# Mutating a minibinder against ribosomal protein eS24

The target was small ribosomal subunit protein eS24 from a Hadesarchaea archaeon.

Target sequence: MEIRVVERKENPLVGREEIRFEVLHPGEATPSRQAVRSQLASLLGAEEDLLVILRLRTHQGSSTTLGLAHLYRSPEILSKFAPKHLLQRGVKKEEGEKKEEKKEGGEKGGEG

Starting binder sequence: NLWDIVENMSLDEMRDQLKFYEPYISDRMLRRYKRIFRKLRREGKKAVYKDIEELIKDPEMRRFFLNVIDVFYDLAQAQ

The two are predicted to dock like this:
């Protein structure tokens, strides 16, 4: 697979960068979230632990996956704003035949 | 510096950075929030907690607004 960064935008209010990217995987299945995270972190010169993949979307019949990621300035900031289901192993506890779900993004009102 | 960035940020940009499309946060509320950043600069985090409580009644939303204040202040003080 090959990753191409489309946009890298700073978000100074919440201490993160927001990254839109494409994954090119001709002849291959959609790559795993972890494989993308590792390769994207390497591409950005960033620590993998500060990078959260929010969305990976492949158009039907496409060998290109569109992605959205957040790169946080510190683990403390990440813990406050990253969606909790993405902080876990990102996979369910056996009951989920659902994909990851629901809402994305930053915690509303700060869950703490 | 981060204080000048937030002061000069448009309401639409602030809405985008805070993901206030869902739920949608009004311009009036965002202007009040920007004024809280000015008070935050002058008086510190503890001085603005009551202002956030008056601005936001929903507990989850209030906590998010407080988290932004806490993180932003710490980053701005560390630079």
């Amino acid at each position: 697979m090959e990753i191409r960064v489309v946009e890298r935008k700073e978000n100074p209010l919440v201490g993160r960068e927001e990254i839109r990217f494409e994954v090119l995987h001709p002849g291959e299945a959609t790559p795993s979230r972890q494989a993308v995270r590792s390769q994207l972190a390497s591409l950005l010169g960033a620590e993998e632990d500060l990078l959260v993949i929010l969305r990976l979307r492949t158009h039907q019949g496409s060998s290109t996956t569109l992605g959205l990621a957040h790169l946080y300035r510190s683990p403390e900031i990440l813990s406050k704003f990253a969606p909790k289901h993405l902080l876990q192993r990102g996979v369910k506890k056996e009951e989920g035949e659902k994909k990851e779900e629901k809402k994305e993004g930053g915690e509303k009102g700060g869950e703490g | 510096n981060l204080w000048d960035i937030v002061e000069n940020m448009s309401l639409d940009e602030m809405r985008d950075q805070l993901k206030f499309y869902e739920p949608y946060i009004s311009d009036r509320m965002l202007r009040r929030y920007k004024r809280i950043f000015r008070k935050l600069r002058r008086e510190g985090k503890k001085a603005v907690y009551k202002d956030i409580e008056e601005l936001i009644k929903d507990p989850e939303m209030r906590r998010f607004f407080l988290n932004v204040i806490d993180v932003f202040y710490d980053l701005a003080q560390a630079q």

All structures and binding outcomes here were computed, not measured.

## Around the target's L13 loop

The first round applied Q17N/Y21N, and the variant was predicted to outperform the starting design. In binder helix 2, the shorter amide of N17 kept the backbone hydrogen bond to target N11 and still lay against N11 and L13, but no longer P12. Binder position 21 had no lasting contact before or after. The pose shifted, loosening binder F37 from target L13. These contacts did not explain the gain, but both mutations were carried forward as the parent sequence.

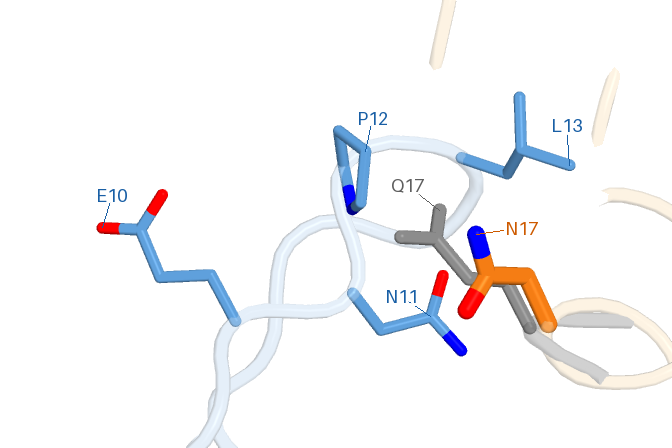
Q17N beside target E10, N11, P12 and L13, with the old side chain gray, the new one orange and target residues blue. The close-ups each come from a single predicted structure, whose polar contacts are dashed; the description keeps to bonds found in a majority of the models.

Applied to the parent sequence, I5A/V6Y/F64D strongly disfavored predicted binding. The small binder A5 lost hold of target P12, while Y6 stayed on target L13. In helix 5, D64 only grazed target F81, where phenylalanine had packed. Trading an aromatic partner for a carboxylate was probably costly, and a new salt bridge from binder D70 to target K80 did not compensate.

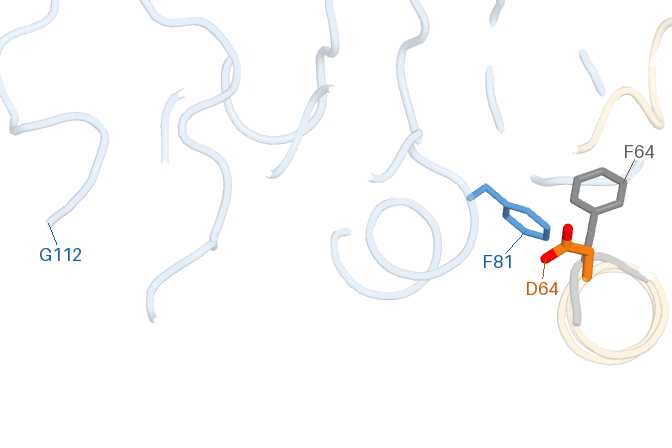
F64D beside target F81.

In the next round, L2V/L18I/L75M in the binding region weighed heavily against modelled binding. Binder V2 lost a faint contact with target P12, I18 drew back from target L13, and M75 left target R73 and I77 for G15. Although binder F37 returned to L13, the result suggested that swapping one hydrophobic shape for another could spoil the fit.

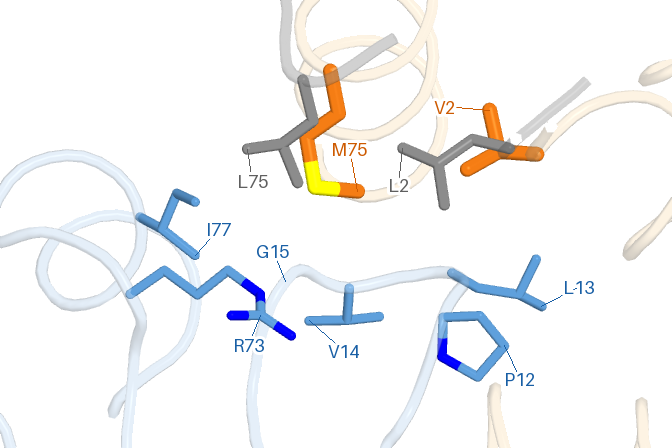
L75M and L2V among target P12, L13, G15, R73 and I77.

The M9F/E22D/F37Y change seemed to hurt in the predictions. Binder F9 covered target P12 and L13 as methionine had, D22 remained out of steady contact, and Y37 pressed more fully on target L13. With packing preserved or increased, the contacts offered no clear reason for the decline.

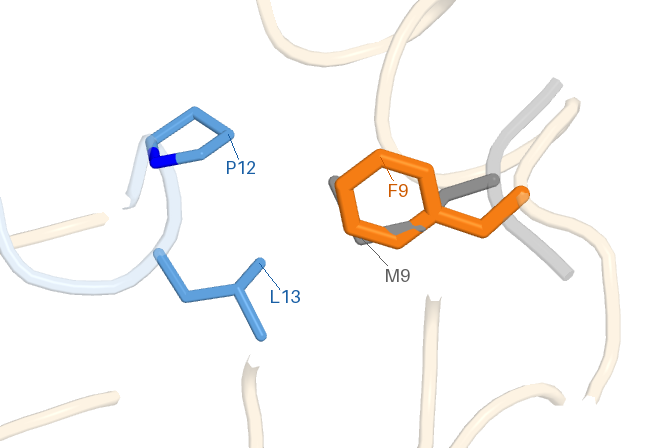
M9F beside target P12 and L13.

When L18W/L75M was tried, the parent sequence remained the better predicted binder. The bulky binder W18 still rested on target L13. Binder M75 kept target R73 this time, but exchanged I77 for G15. Flexible, unbranched methionine may have suited that site less well than leucine, though tryptophan could also have been responsible.

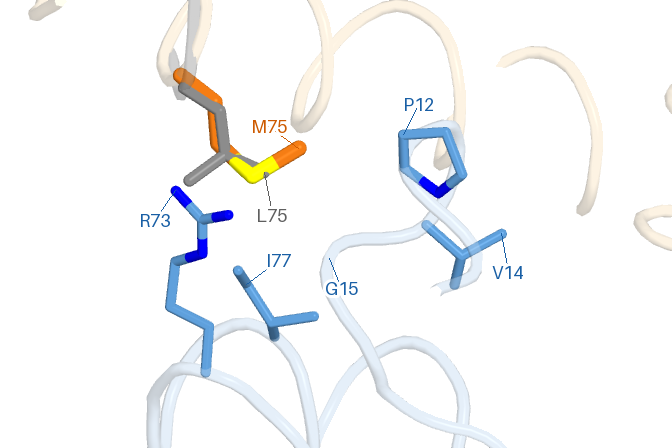
L75M among target G15, R73 and I77.

## The target's N11 strand and R73–I77 patch

Applied to the parent sequence, M9I/N17R/F20Y disfavored computed binding. Binder R17 added a hydrogen bond to the backbone of target E10, but brought its positive charge near target K9. Binder I9 retained only a light touch on target L13, and both it and I5 lost target P12. Binder Y20 brushed target R16 instead of L54. Repulsion and thinner packing plausibly outweighed the added bond.

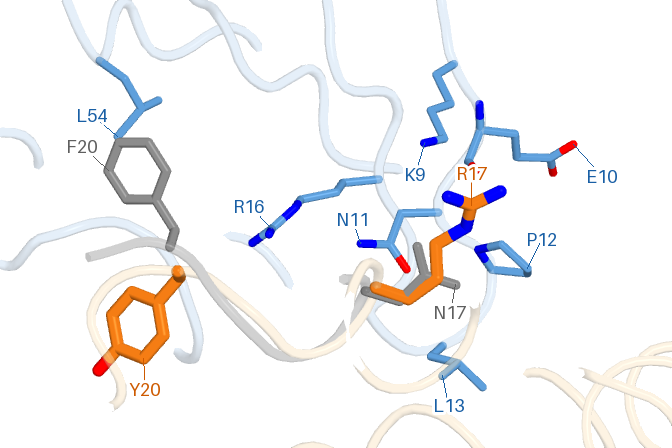
N17R and F20Y near target K9, E10, N11, R16 and L54.

Within the binding region, N17H/F20L/L75K was predicted to disfavor binding. Binder H17 kept the backbone bond to target N11 and added packing on P12, while L20 lost a marginal contact with target L54. Binder K75 hydrogen-bonded to the backbone of target P12 but abandoned R73 and I77. That loss may have mattered, as may a new approach between two acids, binder D16 and target E18.

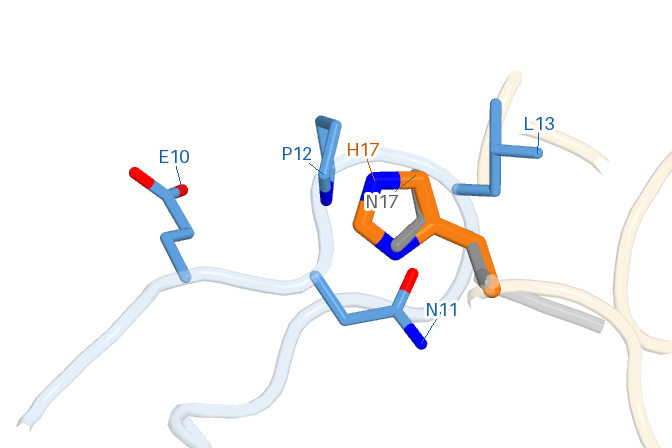
N17H beside target E10, N11, P12 and L13.

The N17D/F20A/F37R change appeared to hurt modelled binding. Binder D17 formed a salt bridge with target K9, but also sat near the like-charged target E18. Binder A20 and R37 made only glancing contacts. Elsewhere, binder N21 gained hydrogen bonds to target R16 and the F81 backbone, and binder V6 reached target P12. However, both D17 and binder F72 came off target L13, suggesting that the new contacts were poor replacements for covering this leucine.

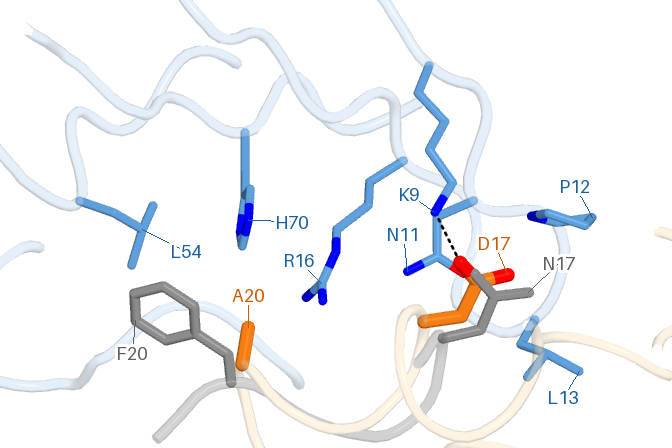
N17D and F20A near target K9, N11, L13, R16 and H70.

With N17Y/F72I, the variant was predicted to roughly match the parent sequence, which was retained. Binder Y17 kept the existing contacts and added target P12, while I72 still lay against target L13. Binder F37 and F64 gained packing on target L13 and V14, respectively. At least in this pairing, position 17 had room for a ring and position 72 did not need one.

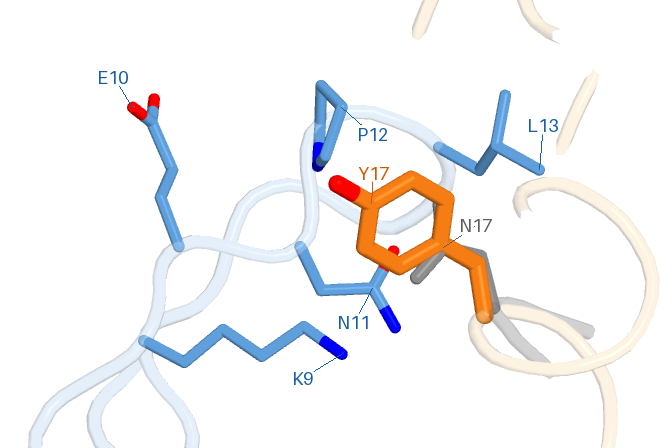
N17Y beside target N11, P12 and L13.

Applied to the parent sequence, N17D/L75T sharply disfavored predicted binding. Binder D17 reproduced the contacts of asparagine, this time without a salt bridge. Binder T75 scarcely reached target R73 and I77. Threonine was probably too short and polar to replace leucine there, although the added charge at position 17 could have contributed.

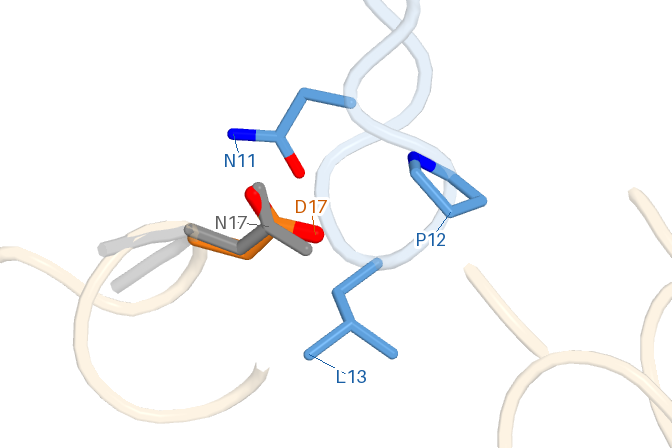
N17D beside target N11, P12 and L13.

E22D/L75I had an essentially neutral influence on computed binding and was not adopted. Binder position 22 again made no stable contact. Binder I75 stayed against target R73 but no longer packed with I77, so that contact appeared dispensable here. Set beside the earlier rounds, this suggested that a branched, fully nonpolar side chain suited position 75, where it could meet the hydrocarbon part of the arginine.

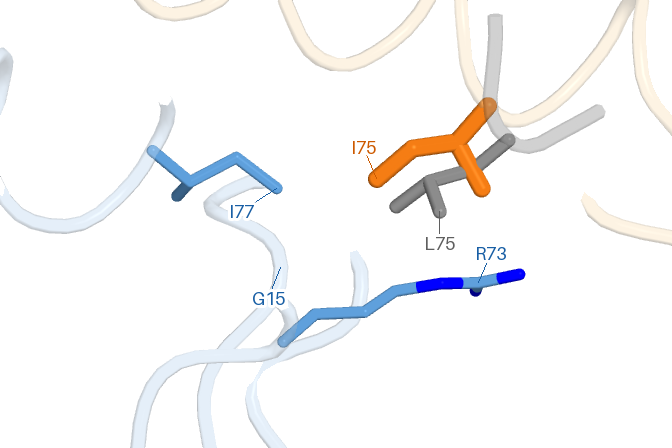
L75I among target G15, R73 and I77.

## The binder side chains surrounding target L13

The V6L/F72H change seemed to hurt badly in the predictions. Binder V6 and F72 had both rested on target L13, but the variant could not be placed reliably on the target, leaving its contacts unknown. One plausible cause was histidine, whose polar ring is a poorer partner for leucine than either phenylalanine or isoleucine.

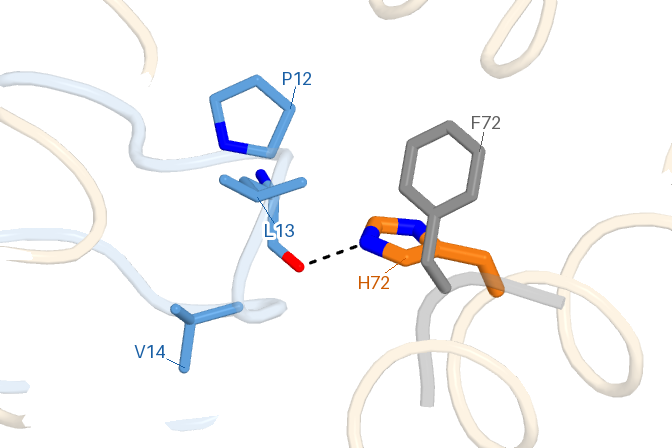
F72H beside target P12, L13 and V14.

Against F37L/D70N, the parent sequence was by far the better predicted binder. Binder F37 had only skimmed target L13, and binder D70 had only skimmed target K80; neither replacement held a contact. Such small losses did not account for so large a drop. An effect on the binder's own helix packing was possible but unproven.

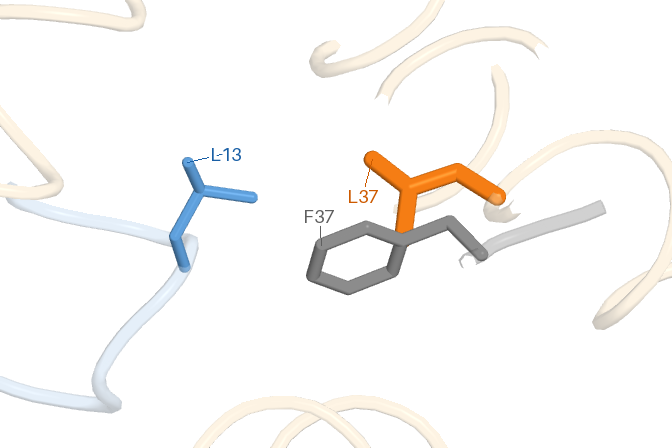
F37L near target L13.

Applied to the parent sequence, N17V/E22D disfavored modelled binding. Binder V17 preserved the backbone bond to target N11 and the packing on N11 and L13, and binder F37 settled onto L13. Binder D22 had no regular contact and had been tolerated alongside L75I, so valine was the likelier cause. The contacts did not show why, though valine's low helix propensity may have played a part.

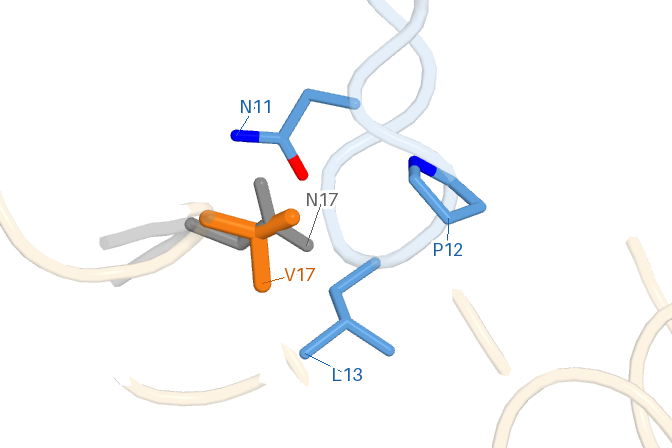
N17V beside target N11, P12 and L13.

In the binding region, I5M/L18P/F20K strongly disfavored predicted binding. Binder I5 and L18 had lain against target P12 and L13, respectively, with binder F20 just reaching target L54. No dependable bound arrangement emerged for the variant. Proline lacks a backbone hydrogen-bond donor and may have distorted helix 2 right beside binder N17, but its effect was not isolated.

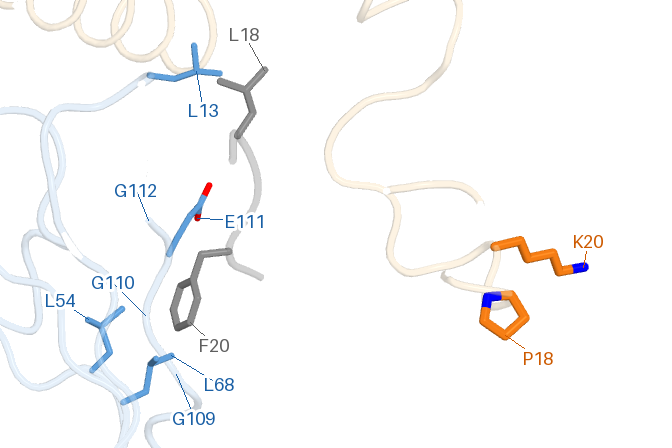
F20K and L18P near target L13, L54 and L68, with the variant overlaid on the parent sequence's pose.

## The interface periphery and the target's F81 helix

The Y33F/K46E/D58E change seemed to help predicted binding. None of these binder positions, in helix 3, helix 4 and a loop, touched the target consistently before or after. The only new interface feature put binder D16 near the like-charged target E18, hardly an explanation. The mutations removed a hydroxyl and made the binder more negative, so they may have acted through its fold or overall charge. All three joined the parent sequence.

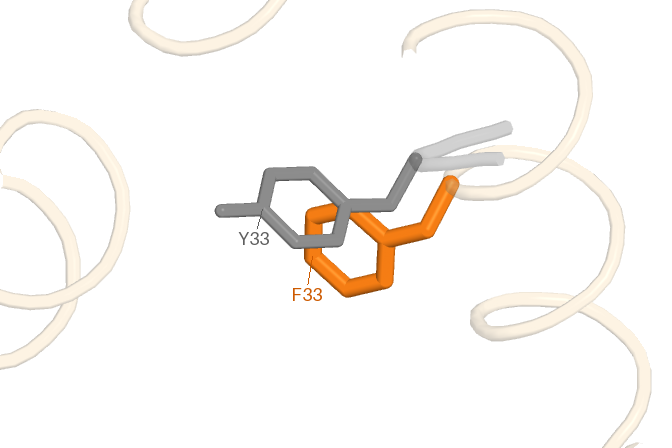
Y33F in the binder, with no target residue close enough to be drawn.

When N21E/I56A was introduced, the updated parent sequence remained the better predicted binder. Both binder loop positions lacked persistent target contacts in either form, and binder D16 moved away from target E18. Nothing in the contacts explained the decline, though trimming isoleucine to alanine might have removed support within the binder.

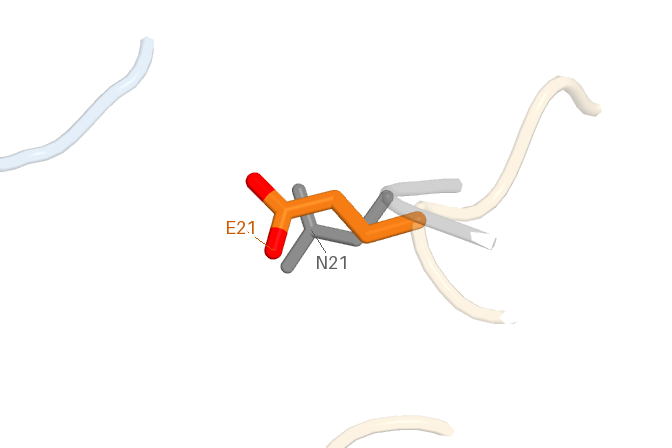
N21E in the binder, with no target residue near enough to appear.

Applied to the parent sequence, F64E/F72Y greatly disfavored computed binding, even though binder D16 again moved away from target E18. Binder E64 made only slight contact with target F81, echoing aspartate at this position and strengthening the inference that an acid suited it poorly. Binder Y72 kept target L13 and added P12, but placing a hydroxyl in that nonpolar setting may have carried its own cost.

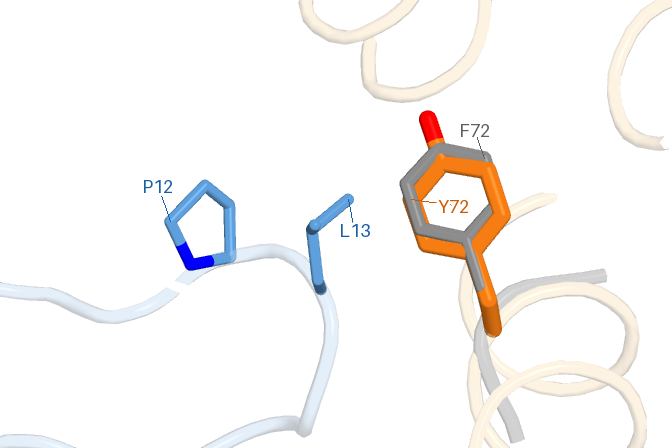
F72Y beside target P12 and L13.

Within binder helix 5, E60K/F64L had a roughly neutral influence on predicted binding and was not carried forward. The charge reversal at position 60 created no lasting contact. Binder L64 maintained the packing on target F81, and binder F20 gained contacts with target V14 and F81. Nonpolar character thus seemed more important than aromaticity at position 64, although F20 may have helped compensate.

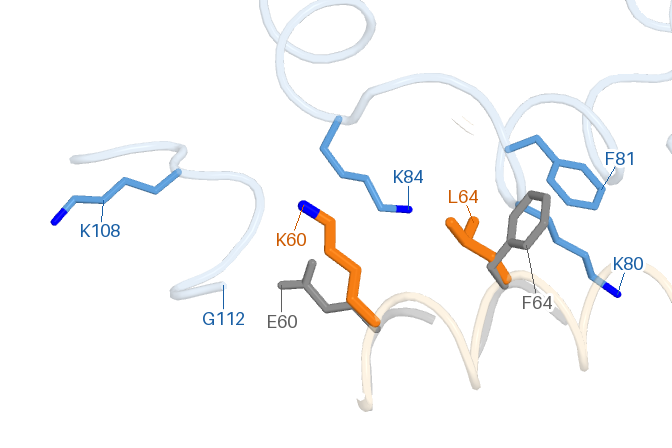
F64L and E60K near target K80, F81 and K84.

## The interface as a whole

The best predicted design carried Q17N/Y21N/Y33F/K46E/D58E, and its interface was modelled with confidence.

Final binder sequence: NLWDIVENMSLDEMRDNLKFNEPYISDRMLRRFKRIFRKLRREGKEAVYKDIEELIKEPEMRRFFLNVIDVFYDLAQAQ

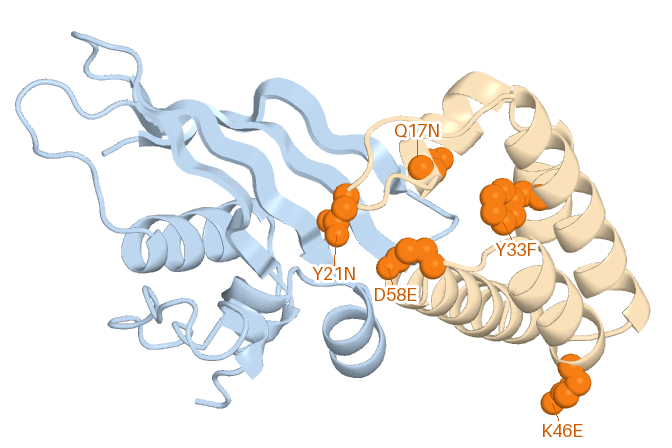
The whole final complex, with the target pale blue, the binder pale orange and side chains that differ from the start as orange spheres.

The predictions favored a binder that covered two largely nonpolar patches. At the target loop, binder I5 met P12, while binder V6, M9, L18 and F72 surrounded L13. At the target helix, binder F64, N67, V68 and V71 gathered around F81, with N67 also meeting target K80, V71 meeting target I77, and binder L75 spanning target R73 and I77. Along the target strand, binder D16 formed a salt bridge with K9, and binder N17 made a backbone hydrogen bond to N11. That bond survived every substitution at position 17, so it could not alone distinguish the better designs.

Because mutations always came in groups, individual preferences remained inferences. The predictions favored asparagine at binder position 17, with tyrosine tolerated, and leucine at 18. They accepted phenylalanine or leucine at 64, phenylalanine or isoleucine at 72, and leucine or isoleucine at 75. They disfavored designs with charge at 17, acids at 64, polar rings at 72, methionine, lysine or threonine at 75, or replacements of I5, V6, M9, F20 or F37. Overall, they favored preserving the nonpolar cover over target L13 and F81 ahead of adding polar contacts, while leaving room for gains from positions outside the interface.